# Side-chain swaps in a minibinder for a DUF3828 protein

The target is a DUF3828 domain-containing protein from Sphingomonadales.

Target sequence: MMKILRGTVLALAAVALPVSPAWADEDDDILAAAQAAFAPYQSEEPWTGPDWDMPIFSSETKALVDEWKAGLSDEDVEDLNSFSWLCQCQDFDPNSFLVELEVNHAEGTDVSTVDARAGFGPDRNDLAESELYMLRENGRWTLDDIVSESFPKGLKVELVAAIAAHKARPAEADEGAE

Starting binder: PGYSLTVSRRDDDDGRRRYRLIFIDGDNVEVYDADDEDEVDDLLDEFLRLNPDEFLELLRRRFR

Computed backbone of the complex, before any changes:
Amino acid sequence: MMKILRGTVLALAAVALPVSPAWADEDDDILAAAQAAFAPYQSEEPWTGPDWDMPIFSSETKALVDEWKAGLSDEDVEDLNSFSWLCQCQDFDPNSFLVELEVNHAEGTDVSTVDARAGFGPDRNDLAESELYMLRENGRWTLDDIVSESFPKGLKVELVAAIAAHKARPAEADEGAE
Amino acid sequence: PGYSLTVSRRDDDDGRRRYRLIFIDGDNVEVYDADDEDEVDDLLDEFLRLNPDEFLELLRRRFR
Repeated sequence: MMKILRGTVLALAAVALPVSPAWADEDDDILAAAQAAFAPYQSEEPWTGPDWDMPIFSSETKALVDEWKAGLSDEDVEDLNSFSWLCQCQDFDPNSFLVELEVNHAEGTDVSTVDARAGFGPDRNDLAESELYMLRENGRWTLDDIVSESFPKGLKVELVAAIAAHKARPAEADEGAE
Repeated sequence: PGYSLTVSRRDDDDGRRRYRLIFIDGDNVEVYDADDEDEVDDLLDEFLRLNPDEFLELLRRRFR
């Protein structure tokens, strides 16, 4: 079966791929949500937005991202804001981008994982690997966590640790405030 | 980047492997469904080697 879909359309804005009728395969919905997370990497326009601003995260992870962002210093670059999380990269080849996805889901549950390999050539063996933990909230599949070489215990663990580090920061900058 | 390919893999209700390829080149988005792992692996390798016009022509010929 062959299906041709044309246009820049809604897919660029993290719109999920078309969903089959109500009895449709949940795996297609999960894969569409995971694919939408990579949409900024697949745009011809210069990629200018950071991964943590994408509207793809679960409610819990979004709350952690927001708290982490609120603690960022304007002057400092931390580990978490120094690279793009989904590609695990600081720079990528502007000519091409490859994404390989495989869904793992027990039907009827609100949780799933997607094994992702993403990056650019010339060697498929050099693609960055991650496991995307997906969570269905209010009828939508969202990204709850990322486990990868960059986040061996998960992005959420790293966010919690970064938040704690922000709170533990010395008050050196306040000495001049009087 | 200038162009990209997404390949997703899943099992259908019968336990057969299914593949979907989404090719993006600027405003062009093309979606193909496949069920042959060797064909998909060949297309993945060709994506990394060919320019976008050559690869798109290959896709269209393969899925005609």

Every structure here is computed, and every gain, loss or tie is an estimate from calculation rather than a measurement.

## The binder's helices

The binder's Phe63, in its second helix, has no steady contact with the target. What does F63W do?

Prediction: The swap destabilizes the complex, and the starting design stays. Trp63 reaches target Ile4, while binder Pro1 loses contact with target Tyr41 and Ser96. These changes offer no clear explanation.

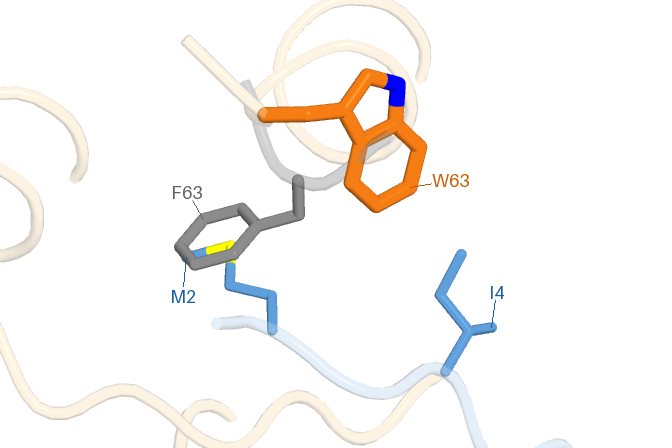
F63W near target Met2 and Ile4, with the old side chain gray, the new one orange and target residues blue. These views use one predicted model apiece and draw its polar contacts as dashes; the description keeps to bonds found in a majority of the models.

In the binder's first helix, Leu44 packs against target Leu98, Glu100 and Arg124. How does L44T fare?

Prediction: L44T is expected to stabilize the complex and becomes the incumbent, the best design so far. Thr44 still touches target Leu98 and Arg124 but no longer Glu100. A small, polar side chain may suit this partly charged patch better than leucine does.

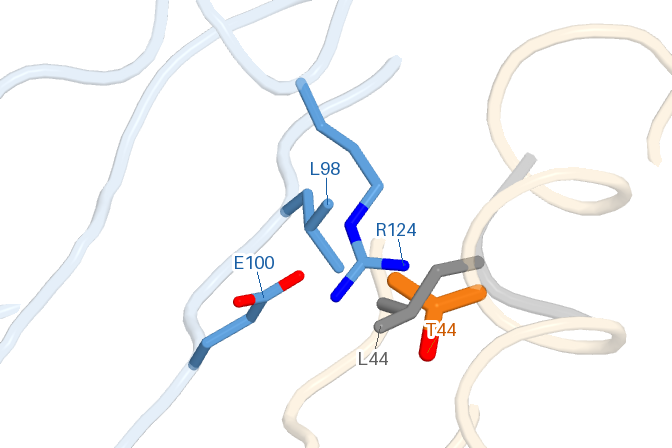
L44T with target Leu98, Glu100 and Arg124.

## The first strand and its surroundings

Binder Gly2, in the N-terminal loop, only grazes target Pro94 and Asn95, while Arg10, on the first strand, forms a salt bridge with target Asp28. What follows from G2H + R10Y?

Prediction: Computed stability is about unchanged, so the incumbent stays. His2 hydrogen-bonds to the backbone of target Tyr41 and touches Gln42, Ser43, Glu44 and Pro94. Tyr10 trades the salt bridge for packing on target Leu31. Gains and losses may cancel.

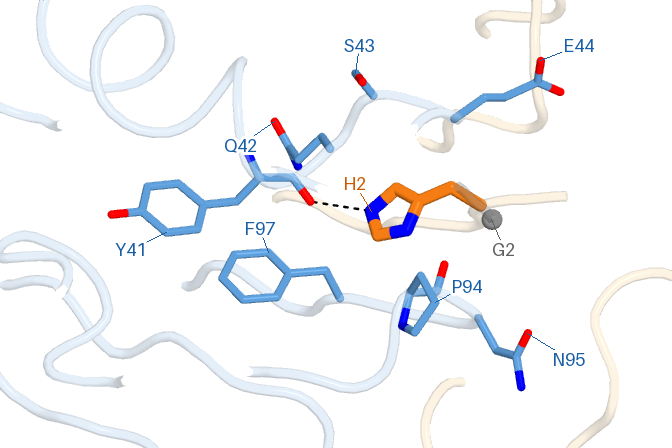
G2H among target residues including Tyr41, Gln42, Glu44 and Pro94.

Like Arg10, the binder's second-strand Arg20 pairs with target Asp28, although it also lies near the like charge of target Arg6. What is the effect of R10T + R20K?

Prediction: The pair destabilizes the complex and is dropped. Thr10 hydrogen-bonds to target Asp27, and Lys20 hardly reaches Asp28. Leaving that acid without its arginine partners is a plausible cost, but neither swap can be singled out.

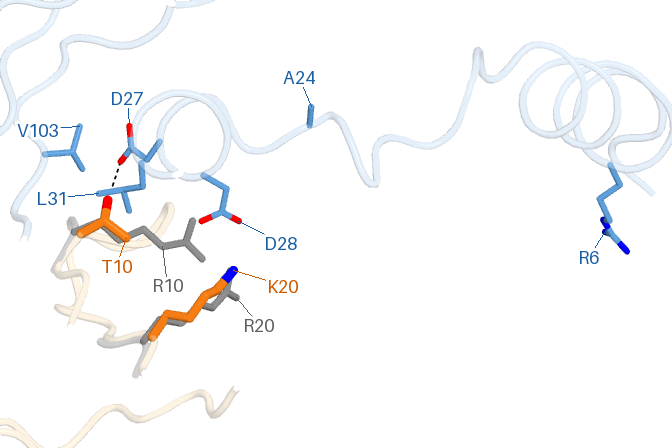
R10T + R20K near target Arg6, Asp27, Asp28 and Leu31.

The binder's Arg9 makes backbone hydrogen bonds with target Leu101 and Val103, and its side chain packs and forms a salt bridge with Glu102. How does R9I compare?

Prediction: This variant is computed to destabilize the complex and is set aside. Ile9 keeps the backbone bonds and packs on target Leu101 and Glu102, but cannot pair with an acid. In this pose, the packing apparently does not repay the lost charge.

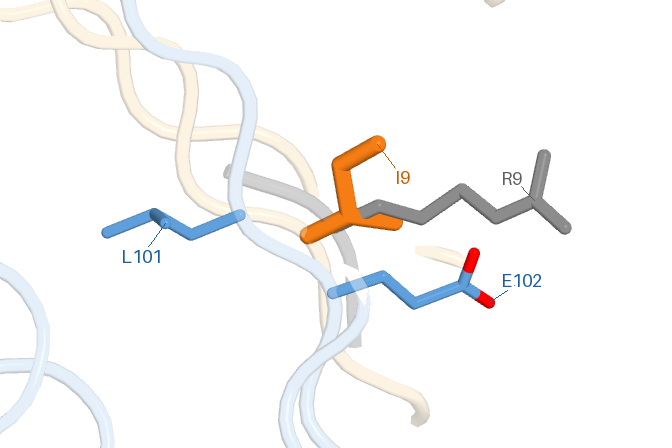
R9I against target Leu101 and Glu102.

Binder Arg17, on the second strand, has a salt bridge with target Glu102, and Asp41, in the first helix, has one with target Arg124. What happens with R17E + D41E?

Prediction: A large destabilization of the complex rules this variant out. Glu17 has no steady contact, as might be expected of an acid facing an acid. Glu41 keeps its charge but is longer and only brushes target Arg124. The broken salt bridges probably explain the loss, in unknown shares.

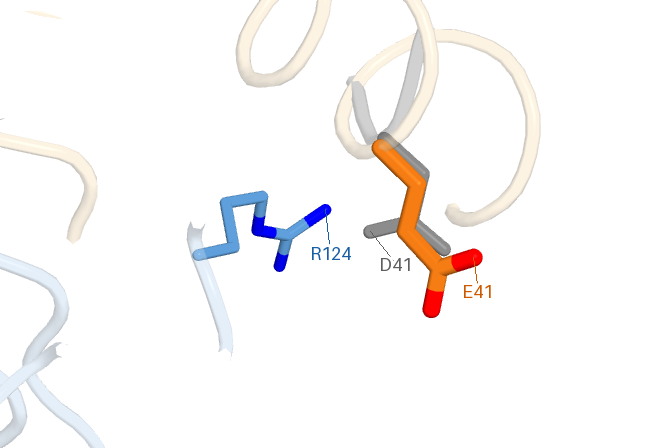
D41E beside target Arg124.

Ser4, early in the binder's first strand, hydrogen-bonds to target Gln42 and packs on Gln42 and Phe97. What does S4T change?

Prediction: The extra methyl group destabilizes the complex, so serine stays. Thr4 still touches target Gln42 but loses the hydrogen bond and the Phe97 contact. Branching may turn the hydroxyl away from its partner, a cost that new packing of binder Arg18 and Arg20 on target Trp23 does not appear to offset.

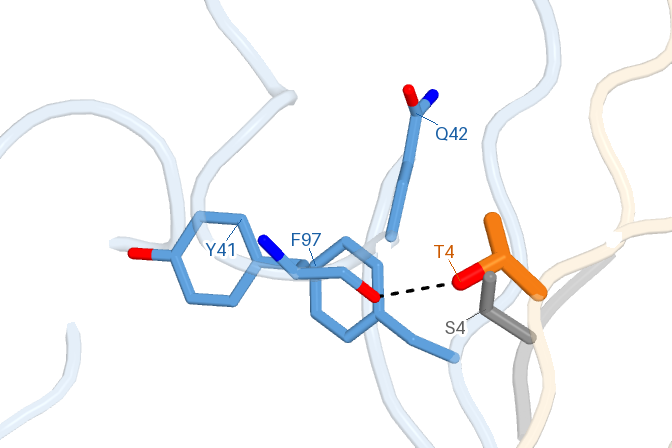
S4T with target Tyr41, Gln42 and Phe97.

The incumbent's Arg9 and Arg10 pair with target Glu102 and Asp28, respectively. Where does R9I + R10Y leave the design?

Prediction: Together the swaps are expected to destabilize the complex, and neither is kept. Ile9 retains its backbone bonds and packs on target Glu100 and Glu102, while Tyr10 rests on target Leu31. Neither forms a salt bridge. R9I alone is already unfavorable in this design, so the tyrosine need not be responsible.

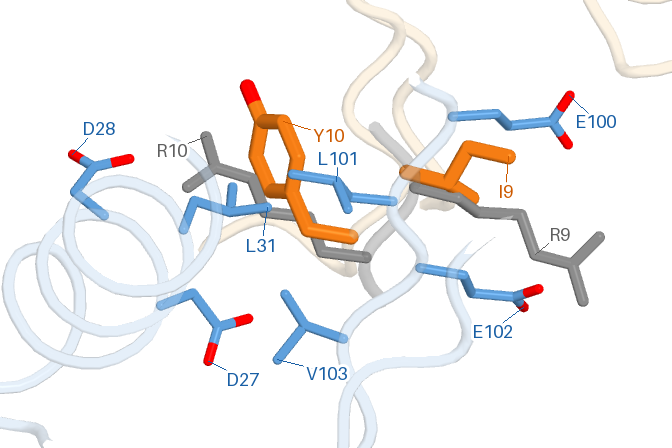
R9I + R10Y near target Asp28, Leu31, Glu100 and Glu102.

Binder Arg9 meets target Leu101 and Val103 through its backbone and Glu102 through its side chain. What about R9P?

Prediction: Proline destabilizes the complex, and the incumbent holds. Pro9 still touches target Glu102, but the salt bridge and backbone bonds vanish, as does the bond from binder Thr6 to target Gln42. Proline has no amide hydrogen to donate, which probably disrupts the strand pairing.

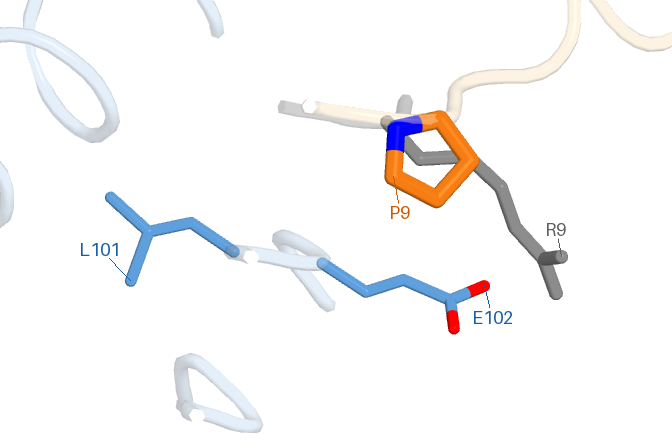
R9P beside target Leu101 and Glu102.

Asp13, in the loop after the binder's first strand, sits near the like charge of target Glu107. What is the result of D13V?

Prediction: D13V is computed to destabilize the complex and is discarded. Val13 makes no steady target contact. Removing a possible repulsion might have helped, so the contacts leave this result unexplained.

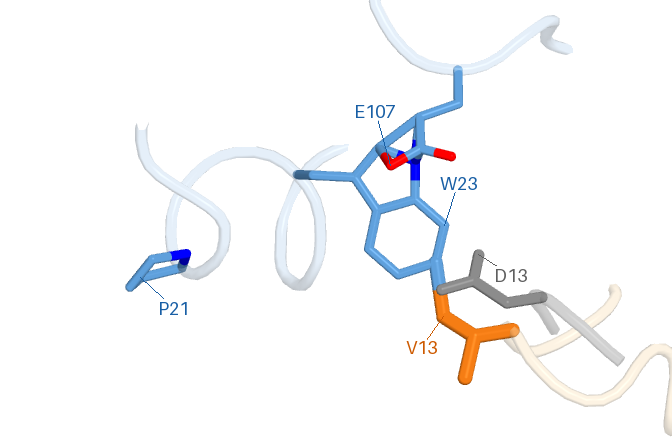
D13V with target Pro21, Trp23 and Glu107.

## The N-terminal loop and the paired strand

The binder's Gly2 makes only glancing contact with target Pro94 and Asn95. What does G2H do alone?

Prediction: The complex is about as stable as before, and the incumbent remains. The binder shifts its pose, and His2 packs on target Glu44 and Asn95. These contacts seem to add little by themselves.

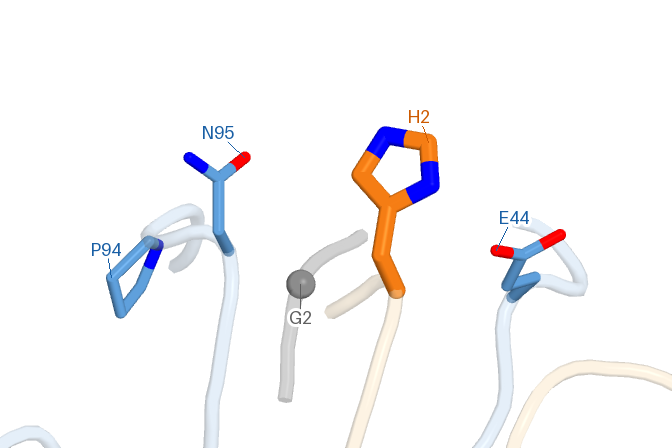
G2H near target Glu44, Pro94 and Asn95.

Further along from the lightly engaged Gly2, the binder's first-strand Ser8 touches target Leu31. How does G2H + S8L perform?

Prediction: This variant is expected to stabilize the complex and becomes the incumbent, carrying both swaps forward with L44T. The pose shifts, His2 again meets target Glu44 and Asn95, and Leu8 spans target Leu31 and Leu101. Binder Val7 also gains packing on target Glu100. Since G2H alone is neutral, the likely source of the gain is Leu8 covering a hydrophobic patch, although it is tested only alongside His2.

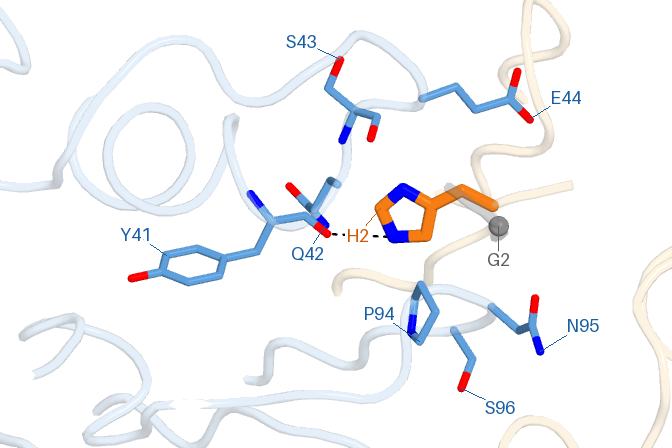
G2H with target residues including Glu44, Pro94 and Asn95.

In the new incumbent, Arg9 keeps its backbone bonds, touches target Glu102 and forms a salt bridge with Glu100, but also lies near the positive target Arg124. What does R9I do in this setting?

Prediction: Stability is essentially level, and Arg9 stays. In a shifted pose, Ile9 preserves the backbone bonds and packs on target Leu101 and Glu102. Binder Arg10 gains a salt bridge with target Asp27, and Thr44 a hydrogen bond to target Arg124. These additions and the relief of repulsion may explain why a swap that is costly in the earlier design is tolerated here.

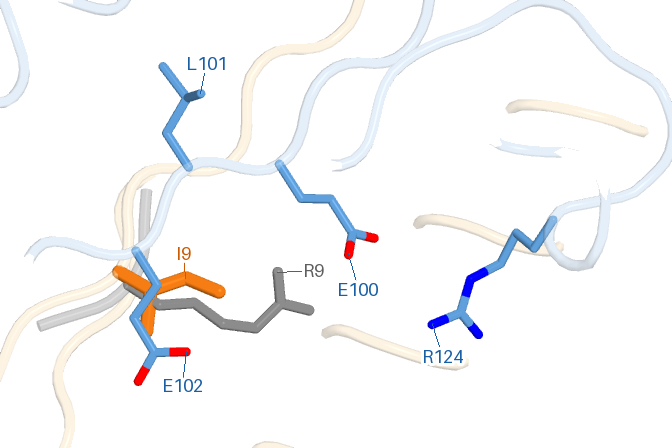
R9I among target Glu100, Leu101, Glu102 and Arg124.

Binder Tyr3 makes backbone hydrogen bonds with target Asn95 and Phe97 and packs on Asn95 and Ser96. Ile22, on the binder's second strand, grazes target Gln35. What comes of Y3M + I22L?

Prediction: The pair neither stabilizes nor destabilizes the complex appreciably and is not adopted. The pose shifts, leaving Met3 only its backbone bond with target Asn95, while Leu22 packs on Gln35. New hydrogen bonds from binder Ser4 and Leu5 to target Phe97 and Gln42, respectively, may compensate.

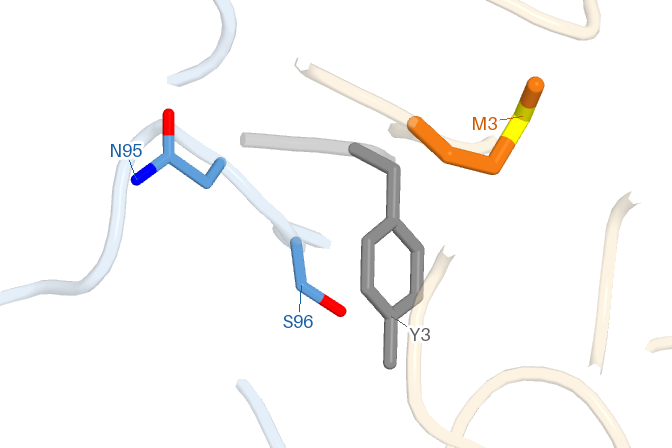
Y3M beside target Asn95 and Ser96.

## Helix and sheet contacts

Leu48, in the binder's first helix, packs against target Leu98, Gly121, Pro122 and Arg124. How does L48K fare?

Prediction: Computed stability barely moves, so leucine is retained. Lys48 touches target Leu98 and Arg124 but loses Gly121 and Pro122, and binder Asp41 loses its salt bridge with Arg124. Lysine's long hydrocarbon stem may stand in for leucine, and binder Arg9 no longer sits near the like charge of Arg124.

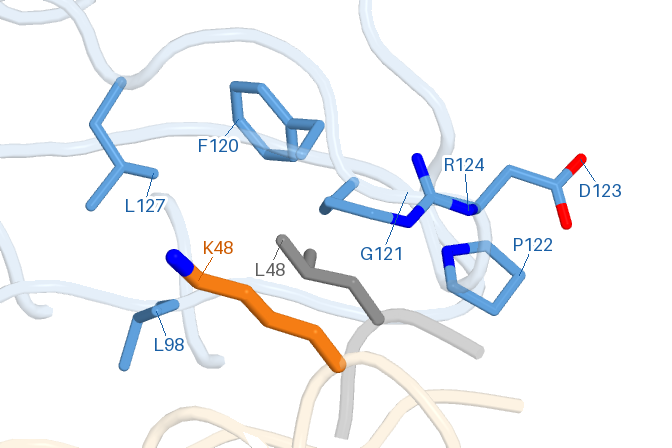
L48K with target residues including Leu98, Gly121, Pro122 and Arg124.

The binder's Val7 makes backbone bonds with target Val99 and Leu101 and packs on Glu100, while second-strand Tyr19 just brushes target Trp23. What is the effect of V7A + Y19M?

Prediction: The variant roughly ties with the incumbent, which stays. Ala7 keeps the backbone bonds and the Glu100 contact, and Met19 has no steady partner. Position 7 seems to work mainly through its backbone.

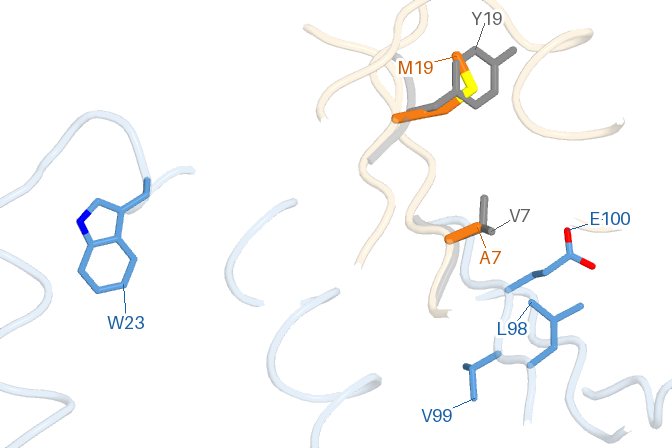
V7A + Y19M near target Trp23, Val99 and Glu100.

Val29, on the binder's third strand, scarcely contacts target Met2, and Phe47, in its first helix, packs on target Phe97 and Leu98. What happens with V29L + F47W?

Prediction: These swaps are expected to destabilize the complex greatly and are rejected. Leu29 touches target Val9, Trp47 sits on target Ser96 and Leu98, and the pose shifts. Binder Tyr3 loses its backbone bonds with target Asn95 and Phe97. The larger ring may pry this end of the paired strands apart, but its effect cannot be separated from that of V29L.

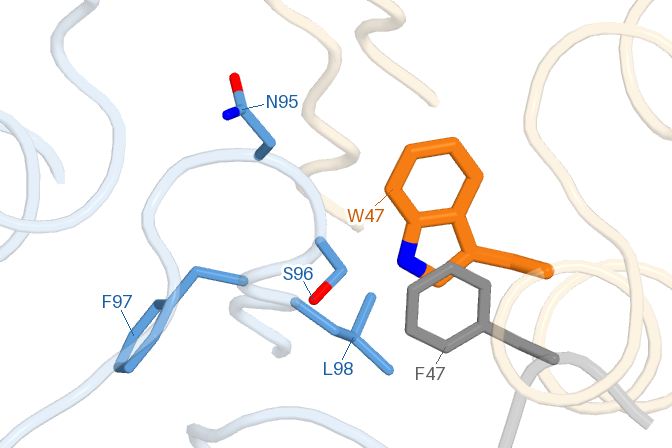
F47W against target Asn95, Ser96, Phe97 and Leu98.

The incumbent's Arg10 forms salt bridges with target Asp25 and Asp28 and packs on Trp23, Asp27 and Leu31. What does R10Y do alone?

Prediction: The complex is strongly destabilized, and Arg10 is kept. Tyr10 still packs on target Trp23 and Leu31 but cannot balance the acidic cluster. Arginine is more fully engaged here than when G2H + R10Y proves neutral in the earlier design, which may explain the greater cost.

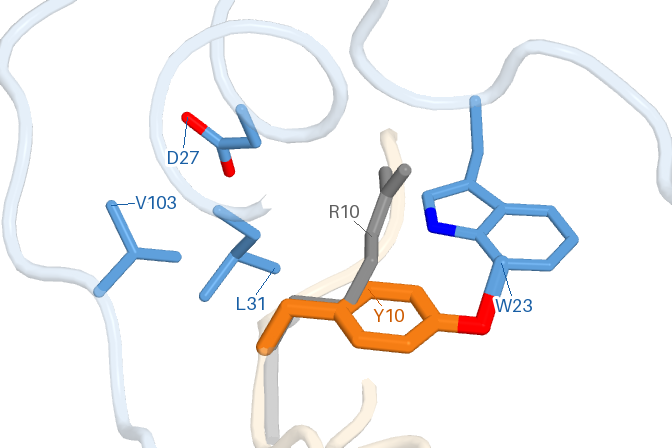
R10Y near target Trp23, Asp27, Leu31 and Val103, with the old binder laid onto the new pose.

## What the target wants from a binder

The best design carries G2H + S8L + L44T. It is predicted to form a far more stable complex than the starting binder, with a confidently modelled interface.

Final binder: PHYSLTVLRRDDDDGRRRYRLIFIDGDNVEVYDADDEDEVDDLTDEFLRLNPDEFLELLRRRFR

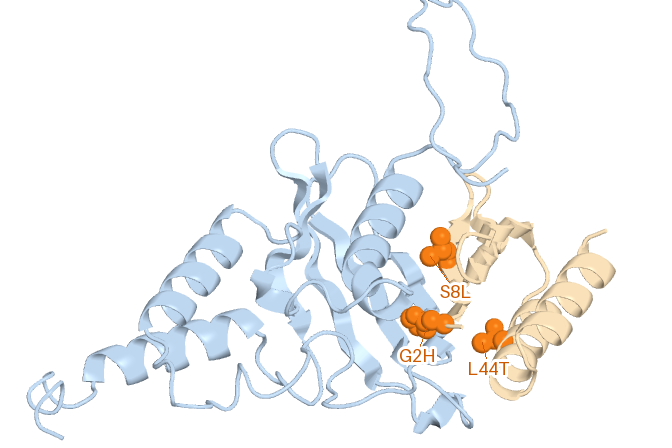
The whole final complex, with the target pale blue, the binder pale orange and side chains that differ from the start as orange spheres.

The predictions favor a binder strand whose positions 3, 5, 7 and 9 pair through their backbone with the target stretch from Asn95 to Val103. Along it, they favor serine at 4 for target Gln42, leucine at 8 for target Leu31 and Leu101, and arginine at 10 for target Asp25 and Asp28. Arginine at 9 matters in some settings more than others, and binder positions 2, 7 and 48 appear tolerant.

On the binder's helix, the models prefer small, polar threonine at 44 and retain Phe47 against target Phe97 and Leu98. They also support keeping binder Arg17 opposite target Glu102 and Asp41 opposite target Arg124, although these are tested only together.

The predictions argue against proline in the paired strand, branching at position 4, stripping positive charge from beside the target's acids and, less certainly, extra bulk at 47. Even positions with little target contact, such as binder Asp13 and Phe63, cannot be assumed free to change.